The target is a SLAP domain-containing protein from Bacillaceae.

Target sequence: MQQLQFEASWQKSLSAKDRDLIETIFNETRYSGDFPVVFSSIREAINYKKDLLITVLVHNFSSSPLTFENIRLVYLNGQDVLADYTFTLPALIIPPYTSMPWTLIFPEGSYTAATSPLKGRLEIHD

Starting binder, a nanobody: QVQLQESGGGLVQAGGSLRLSCAASGSVSSFKIVGWYRQAPGKQREFVAISGNGEEHYAGSVKGRFTISRDNAKNTVYLQMNSLEPEDTAVYYCNVYVGRKDYWGQGTQVTVSA

Predicted starting complex, target first:
């Protein structure tokens, strides 16, 4: 059975409102069987350093831990690539059959200017 | 190559405690993720606890009762199991996940009687 969990720093800083939103997204997510790793969009923002912040619920539907070491992530709108970057995230370890929220930071220069609403999707492109 | 040997299993009454040990060949500090899994009769193997990069995660059914730890000097991974319930009865497997591959021990039987 899929579980929703939060990394330690998220547990400390997460507002009740954001927790409710994430729980709603989690409860609405259905596993199609097509991919062992799936991302559900939560939020998109640009920070003061002009980094693109993509907040997602990361679903690990597999029987092994999910880690991010030299993992290429592509943020897409249809066929259009909005962001493309290779991530190493040592703090993010997602247990088997577990969903966890995370914010992915695309530095300036790794994305096209954010022109669309939160309609993009993340994909692993190894 | 990673070789793992579990020990510490046995028969215990409900409410009791056990400590499982897993001796690993090679340095434990080189293992990115270590963990414990269990398989009850007629069921699929399930995650119990994992530890990596200073983070620990537990299955909901054992959170608050079980603790994973490492001793790098002894090249050993532990599972402290407290407040054991009959539903915890299973073969417990030590696991190392490195290079996107799982390495498993032979397992140790834990039996919790009512």
């Amino acid at each position: 059975m899929q579980q929703l969990q939060f990394e330690a720093s998220w547990q400390k800083s997460l507002s009740a409102k954001d927790r409710d939103l994430i729980e709603t997204i989690f409860n609405e997510t259905r596993y199609s069987g097509d991919f062992p790793v799936v991302f559900s969009s939560i939020r998109e923002a640009i920070n003061y350093k002009k980094d693109l912040l993509i907040t997602v619920l990361v679903h690990n539907f597999s029987s092994s831990p999910l880690t991010f070491e030299n993992i290429r992530l592509v943020y897409l709108n249809g066929q259009d690539v909005l962001a493309d970057y290779t991530f190493t995230l040592p703090a993010l370890i997602i247990p088997p059959y577990t969903s966890m929220p995370w914010t992915l930071i695309f530095p300036e220069g790794s994305y096209t200017a954010a022109t669309s609403p939160l309609k993009g999707r993340l994909e692993i492109h190894d | 190559q990673v070789q793992l040997q579990e020990s510490g299993g046995g028969l215990v009454q409900a409410g009791g405690s056990l400590r499982l040990s897993c001796a690993a060949s090679g340095s434990v500090s080189s293992f990115k993720i270590v963990g414990w899994y269990r398989q009850a009769p007629g069921k699929q193997r399930e995650f119990v606890a994992i530890s990596g990069n200073g983070e620990e995660h537990y299955a909901g059914s054992v959170k608050g009762r079980f603790t994973i730890s490492r001793d790098n000097a002894k090249n050993t991974v532990y599972l402290q199991m407290n407040s054991l319930e009959p539903e915890d009865t299973a073969v417990y497997y030590c696991n190392v996940y490195v290079g996107r591959k799982d390495y498993w021990g032979q397992g140790t039987q834990v039996t919790v009687s009512a």

All structures and binding outcomes here are computed, not measured.

## Round 1: positions 33 and 53

The binder, numbered sequentially along its chain, receives valine in place of Ile33 in CDR1 and aspartate in place of Asn53 in CDR2. Its predicted grip on the target tightens, and this variant becomes the incumbent, the design that subsequent substitutions build on.

Valine is one carbon smaller than isoleucine but keeps the same hydrophobic contacts with target Pro65 and Ile93. Asp53 rests against target Pro90, where asparagine made a hydrogen bond to the backbone. Elsewhere, binder Tyr97 gains a hydrogen bond to the backbone of target Pro65 and a contact with Thr67, while binder Glu55 comes against target Glu7. The gain may partly reflect this wider settling, and neither substitution can take sole credit.

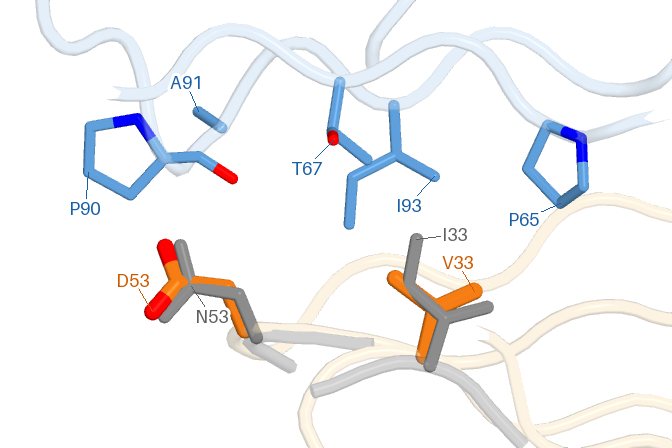
Valine and aspartate in place of Ile33 and Asn53, with old side chains gray, new ones orange, and target residues including Pro65, Pro90 and Ile93 blue. In every panel, a dashed line is a polar contact in that particular model; some don't hold up in repeat predictions, and the text doesn't count them.

## Round 2: position 53

For the binder carrying lysine in place of Asp53, predicted association is strongly disfavored relative to the incumbent.

Aspartate sits against target Pro90, whereas the lysine variant cannot be placed reliably on the target. The substitution both reverses the charge and lengthens the side chain, and either could be responsible.

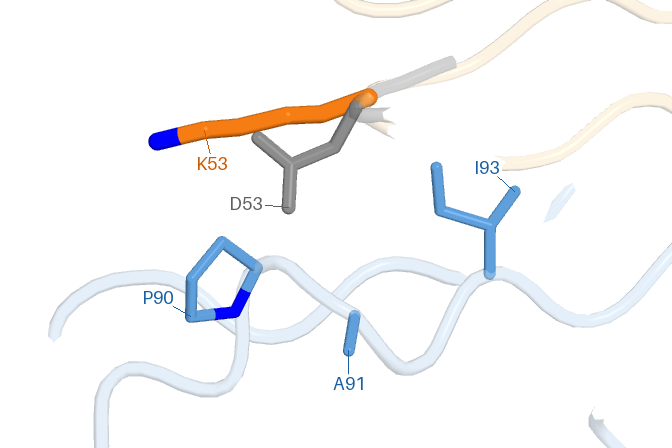
Lysine in place of Asp53, near target Pro90, Ala91 and Ile93.

## Round 3: positions 53 and 100

Introducing valine in place of Asp53 and lysine in place of Arg100, in CDR3, is expected to make binding much weaker.

In the incumbent, Arg100 only grazes target Ile71, and lysine preserves its charge. Valine is the sharper chemical change, putting a branched hydrocarbon where a carboxylate meets target Pro90. No dependable binding arrangement emerges, and the two effects cannot be separated.

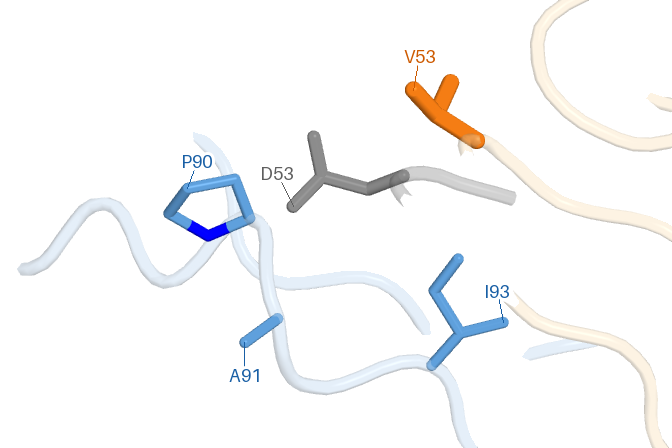
Valine in place of Asp53, beside target Pro90, Ala91 and Ile93.

## Round 4: positions 33 and 57

According to the structural model, methionine in place of Val33 with asparagine in place of His57, in CDR2, greatly decreases binding.

Binder His57 lies against target Pro95 and Met100 and hydrogen-bonds to the backbone of Ile93. Asparagine may be too small to replace that ring, while methionine may crowd the spot where Val33 meets target Pro65 and Ile93. Both ideas are inferences, since the variant's position on the target is uncertain.

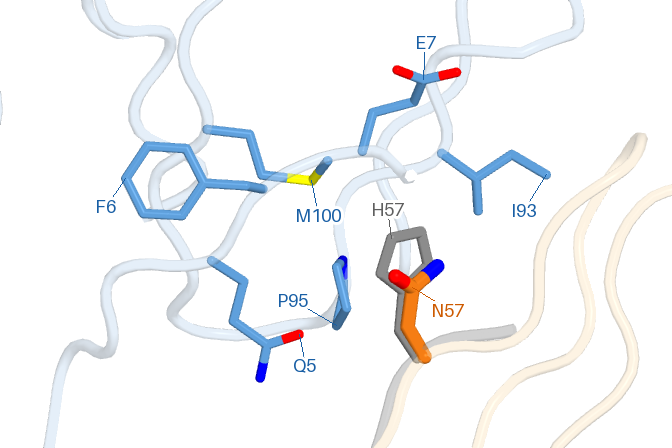
Asparagine in place of His57, laid onto the incumbent's pose near target Ile93, Pro95 and Met100.

## Round 5: positions 50 and 58

The next variant has histidine in place of Ile50 and threonine in place of Tyr58, both in CDR2; it is predicted to bind far less strongly than the incumbent.

Binder Ile50 offers a nonpolar surface to target Pro95, which the more polar histidine may match poorly. Binder Tyr58 bonds to target Gln5 through its backbone, something threonine could in principle also do. Without a trustworthy model of the new complex, the cause stays open.

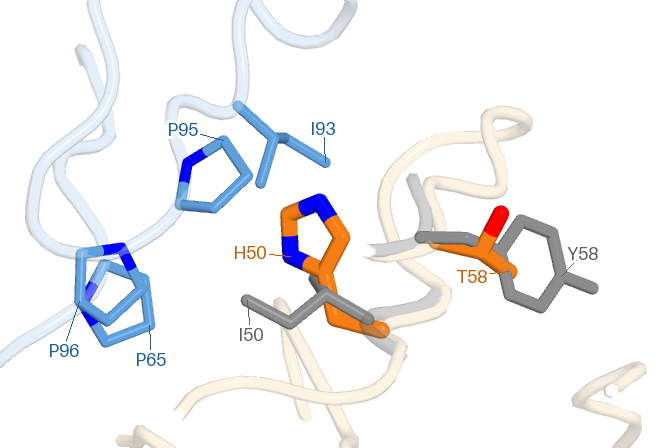
Histidine and threonine in place of Ile50 and Tyr58, laid onto the incumbent's pose with target Ile93, Pro95 and Pro96.

## Round 6: position 53

Here is how arginine in place of Asp53 fares: its modelled binding is much worse.

The incumbent's contact with target Pro90 gives way to a complex with no well-defined arrangement. Arginine and lysine have now each been tried alone, and together they suggest that a long, positive side chain is unsuitable here.

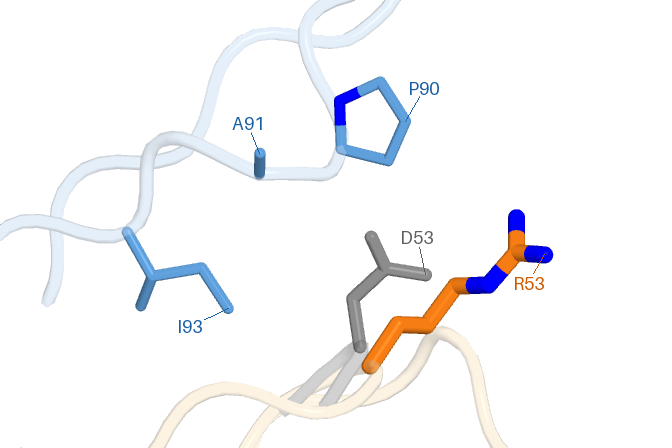
Arginine in place of Asp53, near target Pro90, Ala91 and Ile93.

## Round 7: position 97

The binder is altered by threonine in place of Tyr97, in CDR3. Its predicted grip loosens sharply.

Tyrosine spreads across target Ser64, Pro65 and Thr67 and hydrogen-bonds to the Pro65 backbone. Threonine only brushes that proline. Aromatic rings stack well against proline, and a hydroxyl on a much shorter side chain appears to be no substitute.

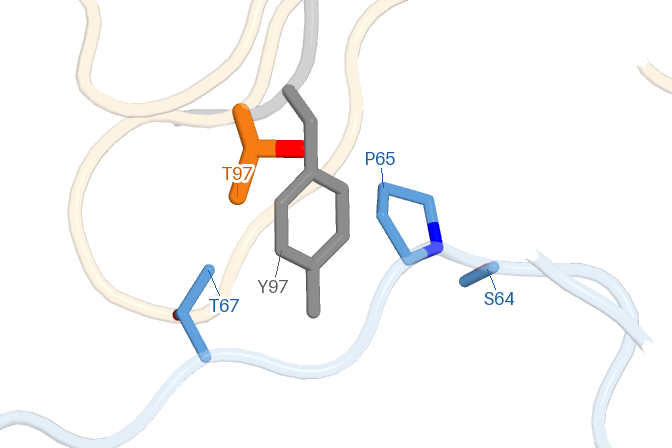
Threonine in place of Tyr97, facing target Ser64, Pro65 and Thr67.

## Round 8: positions 97 and 100

With isoleucine in place of Tyr97 and threonine in place of Arg100, computed association is heavily disfavored relative to the incumbent.

Isoleucine still meets target Pro65 but loses the hydrogen bond and the contacts with Ser64 and Thr67. Binder Thr100 makes no lasting contact, where arginine lightly touched target Ile71. The losses also spread: binder Val33 leaves target Pro65, and binder Asp102 loses its hydrogen bond to target Ser64. Hydrophobic character at position 97 does not seem enough to hold this patch together, at least in this pairing.

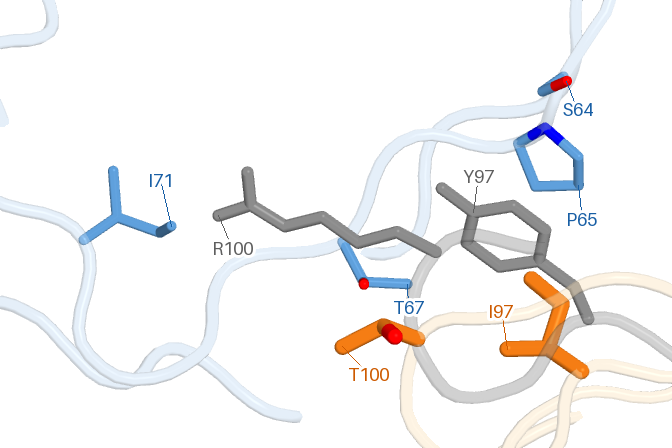
Isoleucine and threonine in place of Tyr97 and Arg100, with target Ser64, Pro65, Thr67 and Ile71.

## Round 9: positions 55 and 101

Putting lysine in place of Glu55, in CDR2, and arginine in place of Lys101, in CDR3, is expected to make binding tighter. Both pass into the new incumbent.

Binder Glu55 held a negative charge close to target Glu7, itself negative. Lysine turns that repulsion into a salt bridge and also hydrogen-bonds to the backbone of target Ala91. Position 101 makes no persistent contact before or after. The charge reversal is a plausible explanation, although it is not tested alone. The gain comes even though binder Tyr97 loses its hydrogen bond to target Pro65 and its contact with Thr67.

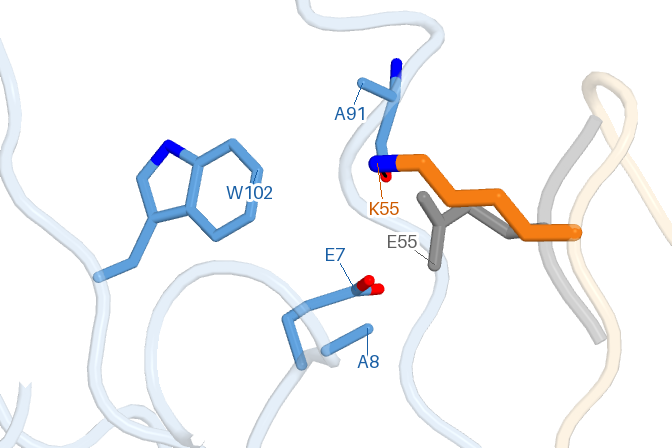
Lysine in place of Glu55, among target Glu7, Ala8, Ala91 and Trp102.

## Round 10: positions 52 and 55

In the model, aspartate in place of Gly52 with arginine in place of Lys55 decreases binding steeply.

Binder Gly52, in CDR2, just reaches target Ile93, so aspartate adds bulk and charge beside a hydrophobic residue. Arginine could still pair with target Glu7, but its broader tip may fit differently from lysine's. The variant finds no convincing placement, and either change could be the cause.

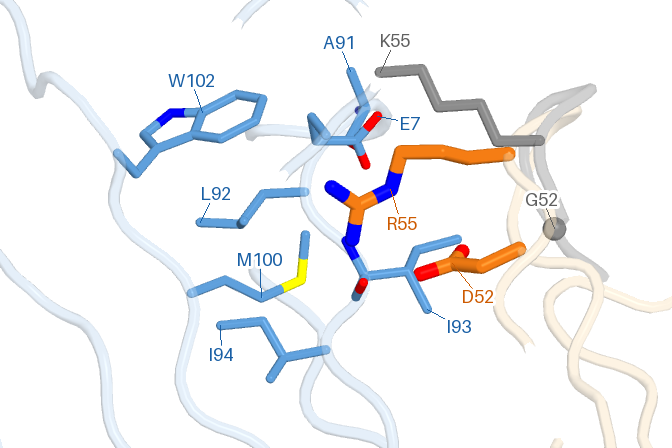
Aspartate and arginine in place of Gly52 and Lys55, laid onto the incumbent's pose near target Glu7, Ala91 and Ile93.

## Round 11: positions 50 and 102

This round assesses valine in place of Ile50 and leucine in place of Asp102, in CDR3; the variant is predicted to bind much less strongly than the incumbent.

Leucine's side chain cannot reproduce the hydrogen bond from Asp102 to target Ser64, and valine offers target Pro95 less surface than isoleucine. Either loss could matter, but the modelled complex is too uncertain to say which.

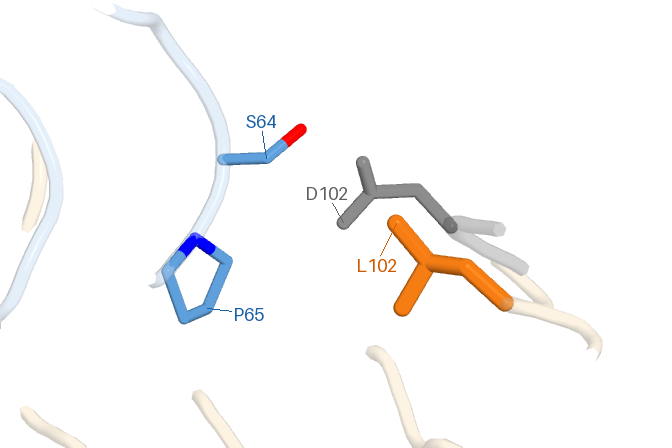
Leucine in place of Asp102, laid onto the incumbent's pose beside target Ser64 and Pro65.

## Round 12: position 97

As for valine in place of Tyr97, its predicted binding is far worse.

The incumbent's tyrosine still covers target Ser64 and Pro65, whereas the valine variant has no reliable binding position. Because the hydrogen bond to that proline is already absent, the result suggests that tyrosine's value lies largely in its reach and broad ring.

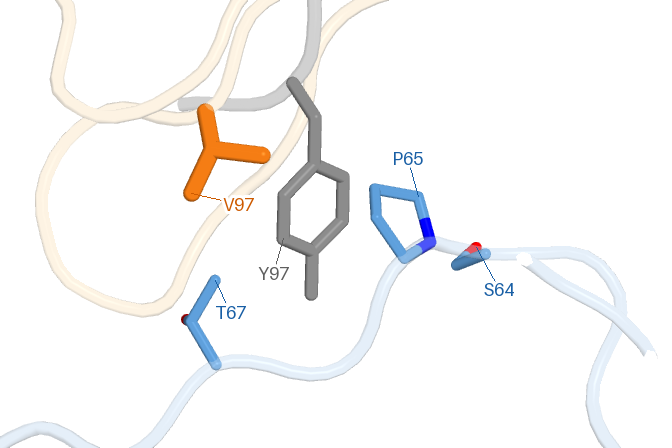
Valine in place of Tyr97, opposite target Ser64, Pro65 and Thr67.

## Round 13: positions 33 and 53

The binder takes methionine in place of Val33 and glutamine in place of Asp53. Its computed hold on the target becomes much looser.

In this incumbent, Asp53 touches target Pro90 and Ala91 and hydrogen-bonds to the Ala91 backbone, while binder Val33 sits against target Pro65 and Ile93. Both replacements are longer and might overfill these sites, though no credible arrangement emerges to confirm it.

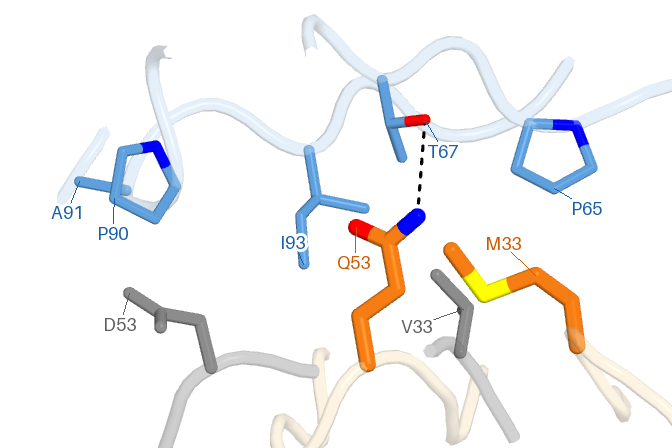
Methionine and glutamine in place of Val33 and Asp53, with target Pro65, Pro90, Ala91 and Ile93.

## Round 14: positions 33 and 53

For the binder with tyrosine in place of Val33 and glutamate in place of Asp53, modelled association is far less favorable than the incumbent's.

The new contacts cannot be determined. Glutamate preserves the negative charge near target Pro90 and Ala91, so that charge is not enough to sustain this pair. Its extra length may be costly, or tyrosine may be too bulky for valine's place against target Pro65 and Ile93.

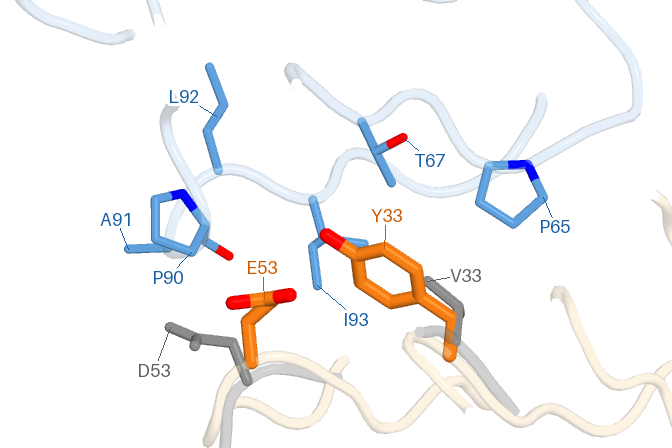
Tyrosine and glutamate in place of Val33 and Asp53, laid onto the incumbent's pose near target Pro65, Pro90, Ala91 and Ile93.

## Round 15: position 57

Adding tyrosine in place of His57 is predicted to make binding tighter, and the variant becomes the incumbent.

Tyrosine keeps histidine's contacts with target Pro95 and Met100 but gives up the hydrogen bond to the Ile93 backbone. Binder Asp53 also loses its bond to target Ala91, so the contacts alone do not explain the gain. A larger aromatic ring may cover the proline and methionine better, which would also fit the poor showing of the asparagine-bearing variant in round 4.

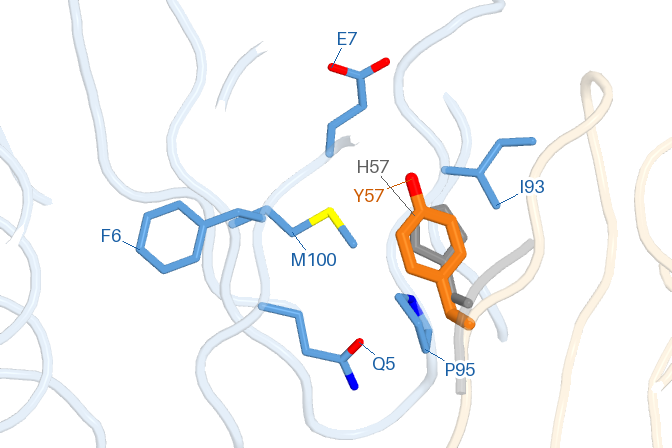
Tyrosine in place of His57, among target Glu7, Ile93, Pro95 and Met100.

## Round 16: positions 33 and 101

According to the model, isoleucine in place of Val33 with lysine in place of Arg101 leaves binding about the same, so the incumbent stays.

Both substitutions restore starting residues. Isoleucine meets target Pro65 and Ile93 as valine does, and position 101 still has no stable contact. Binder Tyr57 gains packing and a hydrogen bond with target Glu7, and binder Lys55 regains a bond to the backbone of target Ala91, while binder Lys32 leaves target Thr67. Either residue seems acceptable at each substituted position, although opposing effects could be cancelling.

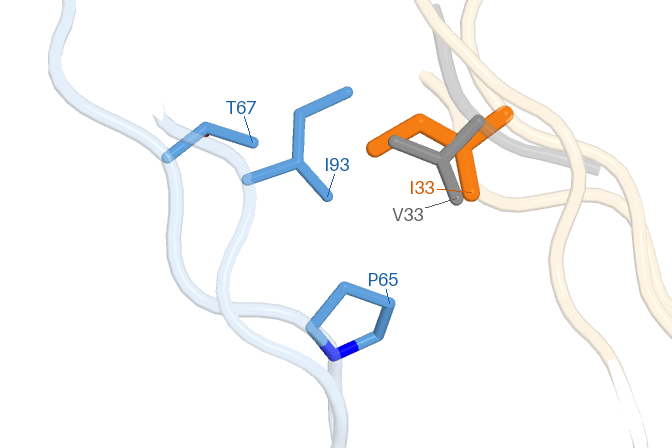
Isoleucine in place of Val33, beside target Pro65, Thr67 and Ile93.

## The resulting design

The best design overall comes from round 15 and is predicted to bind far better than the start. It carries valine in place of Ile33, aspartate in place of Asn53, lysine in place of Glu55, tyrosine in place of His57 and arginine in place of Lys101.

Final sequence: QVQLQESGGGLVQAGGSLRLSCAASGSVSSFKVVGWYRQAPGKQREFVAISGDGKEYYAGSVKGRFTISRDNAKNTVYLQMNSLEPEDTAVYYCNVYVGRRDYWGQGTQVTVSA

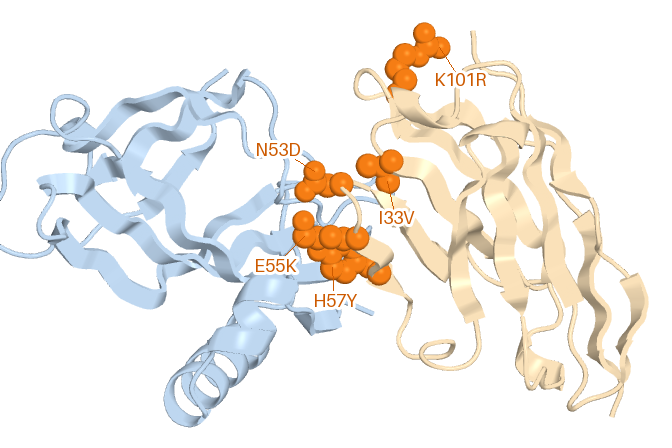
The whole final complex, with the target pale blue, the binder pale orange and side chains that differ from the start as orange spheres.

## What this target wants

The predictions favor a binder that covers the target's prolines with aromatic and compact hydrophobic side chains. Target Pro95 and Pro96 form a patch met by the binder's framework residues Tyr37 and Phe47, along with Ile50 and Tyr57, the last also reaching target Met100. Target Pro65 is best served by tyrosine at binder position 97 and valine or isoleucine at 33.

Around these patches, the favored design pairs Lys55 with target Glu7 and keeps a short polar residue, aspartate, at 53. Hydrogen bonds join binder Asp102 to target Ser64, binder Arg100 to the backbone of target Glu69, and the backbones of binder Tyr58 and Gly60 to target Gln5 and Gln3.

The predictions argue most clearly against long, positive side chains at binder position 53 and small replacements for Tyr97. More tentatively, because the evidence comes from paired substitutions, they discourage a negative charge at 55, methionine or tyrosine at 33, loss of the ring at 57, and changes to Ile50, Gly52 or Asp102.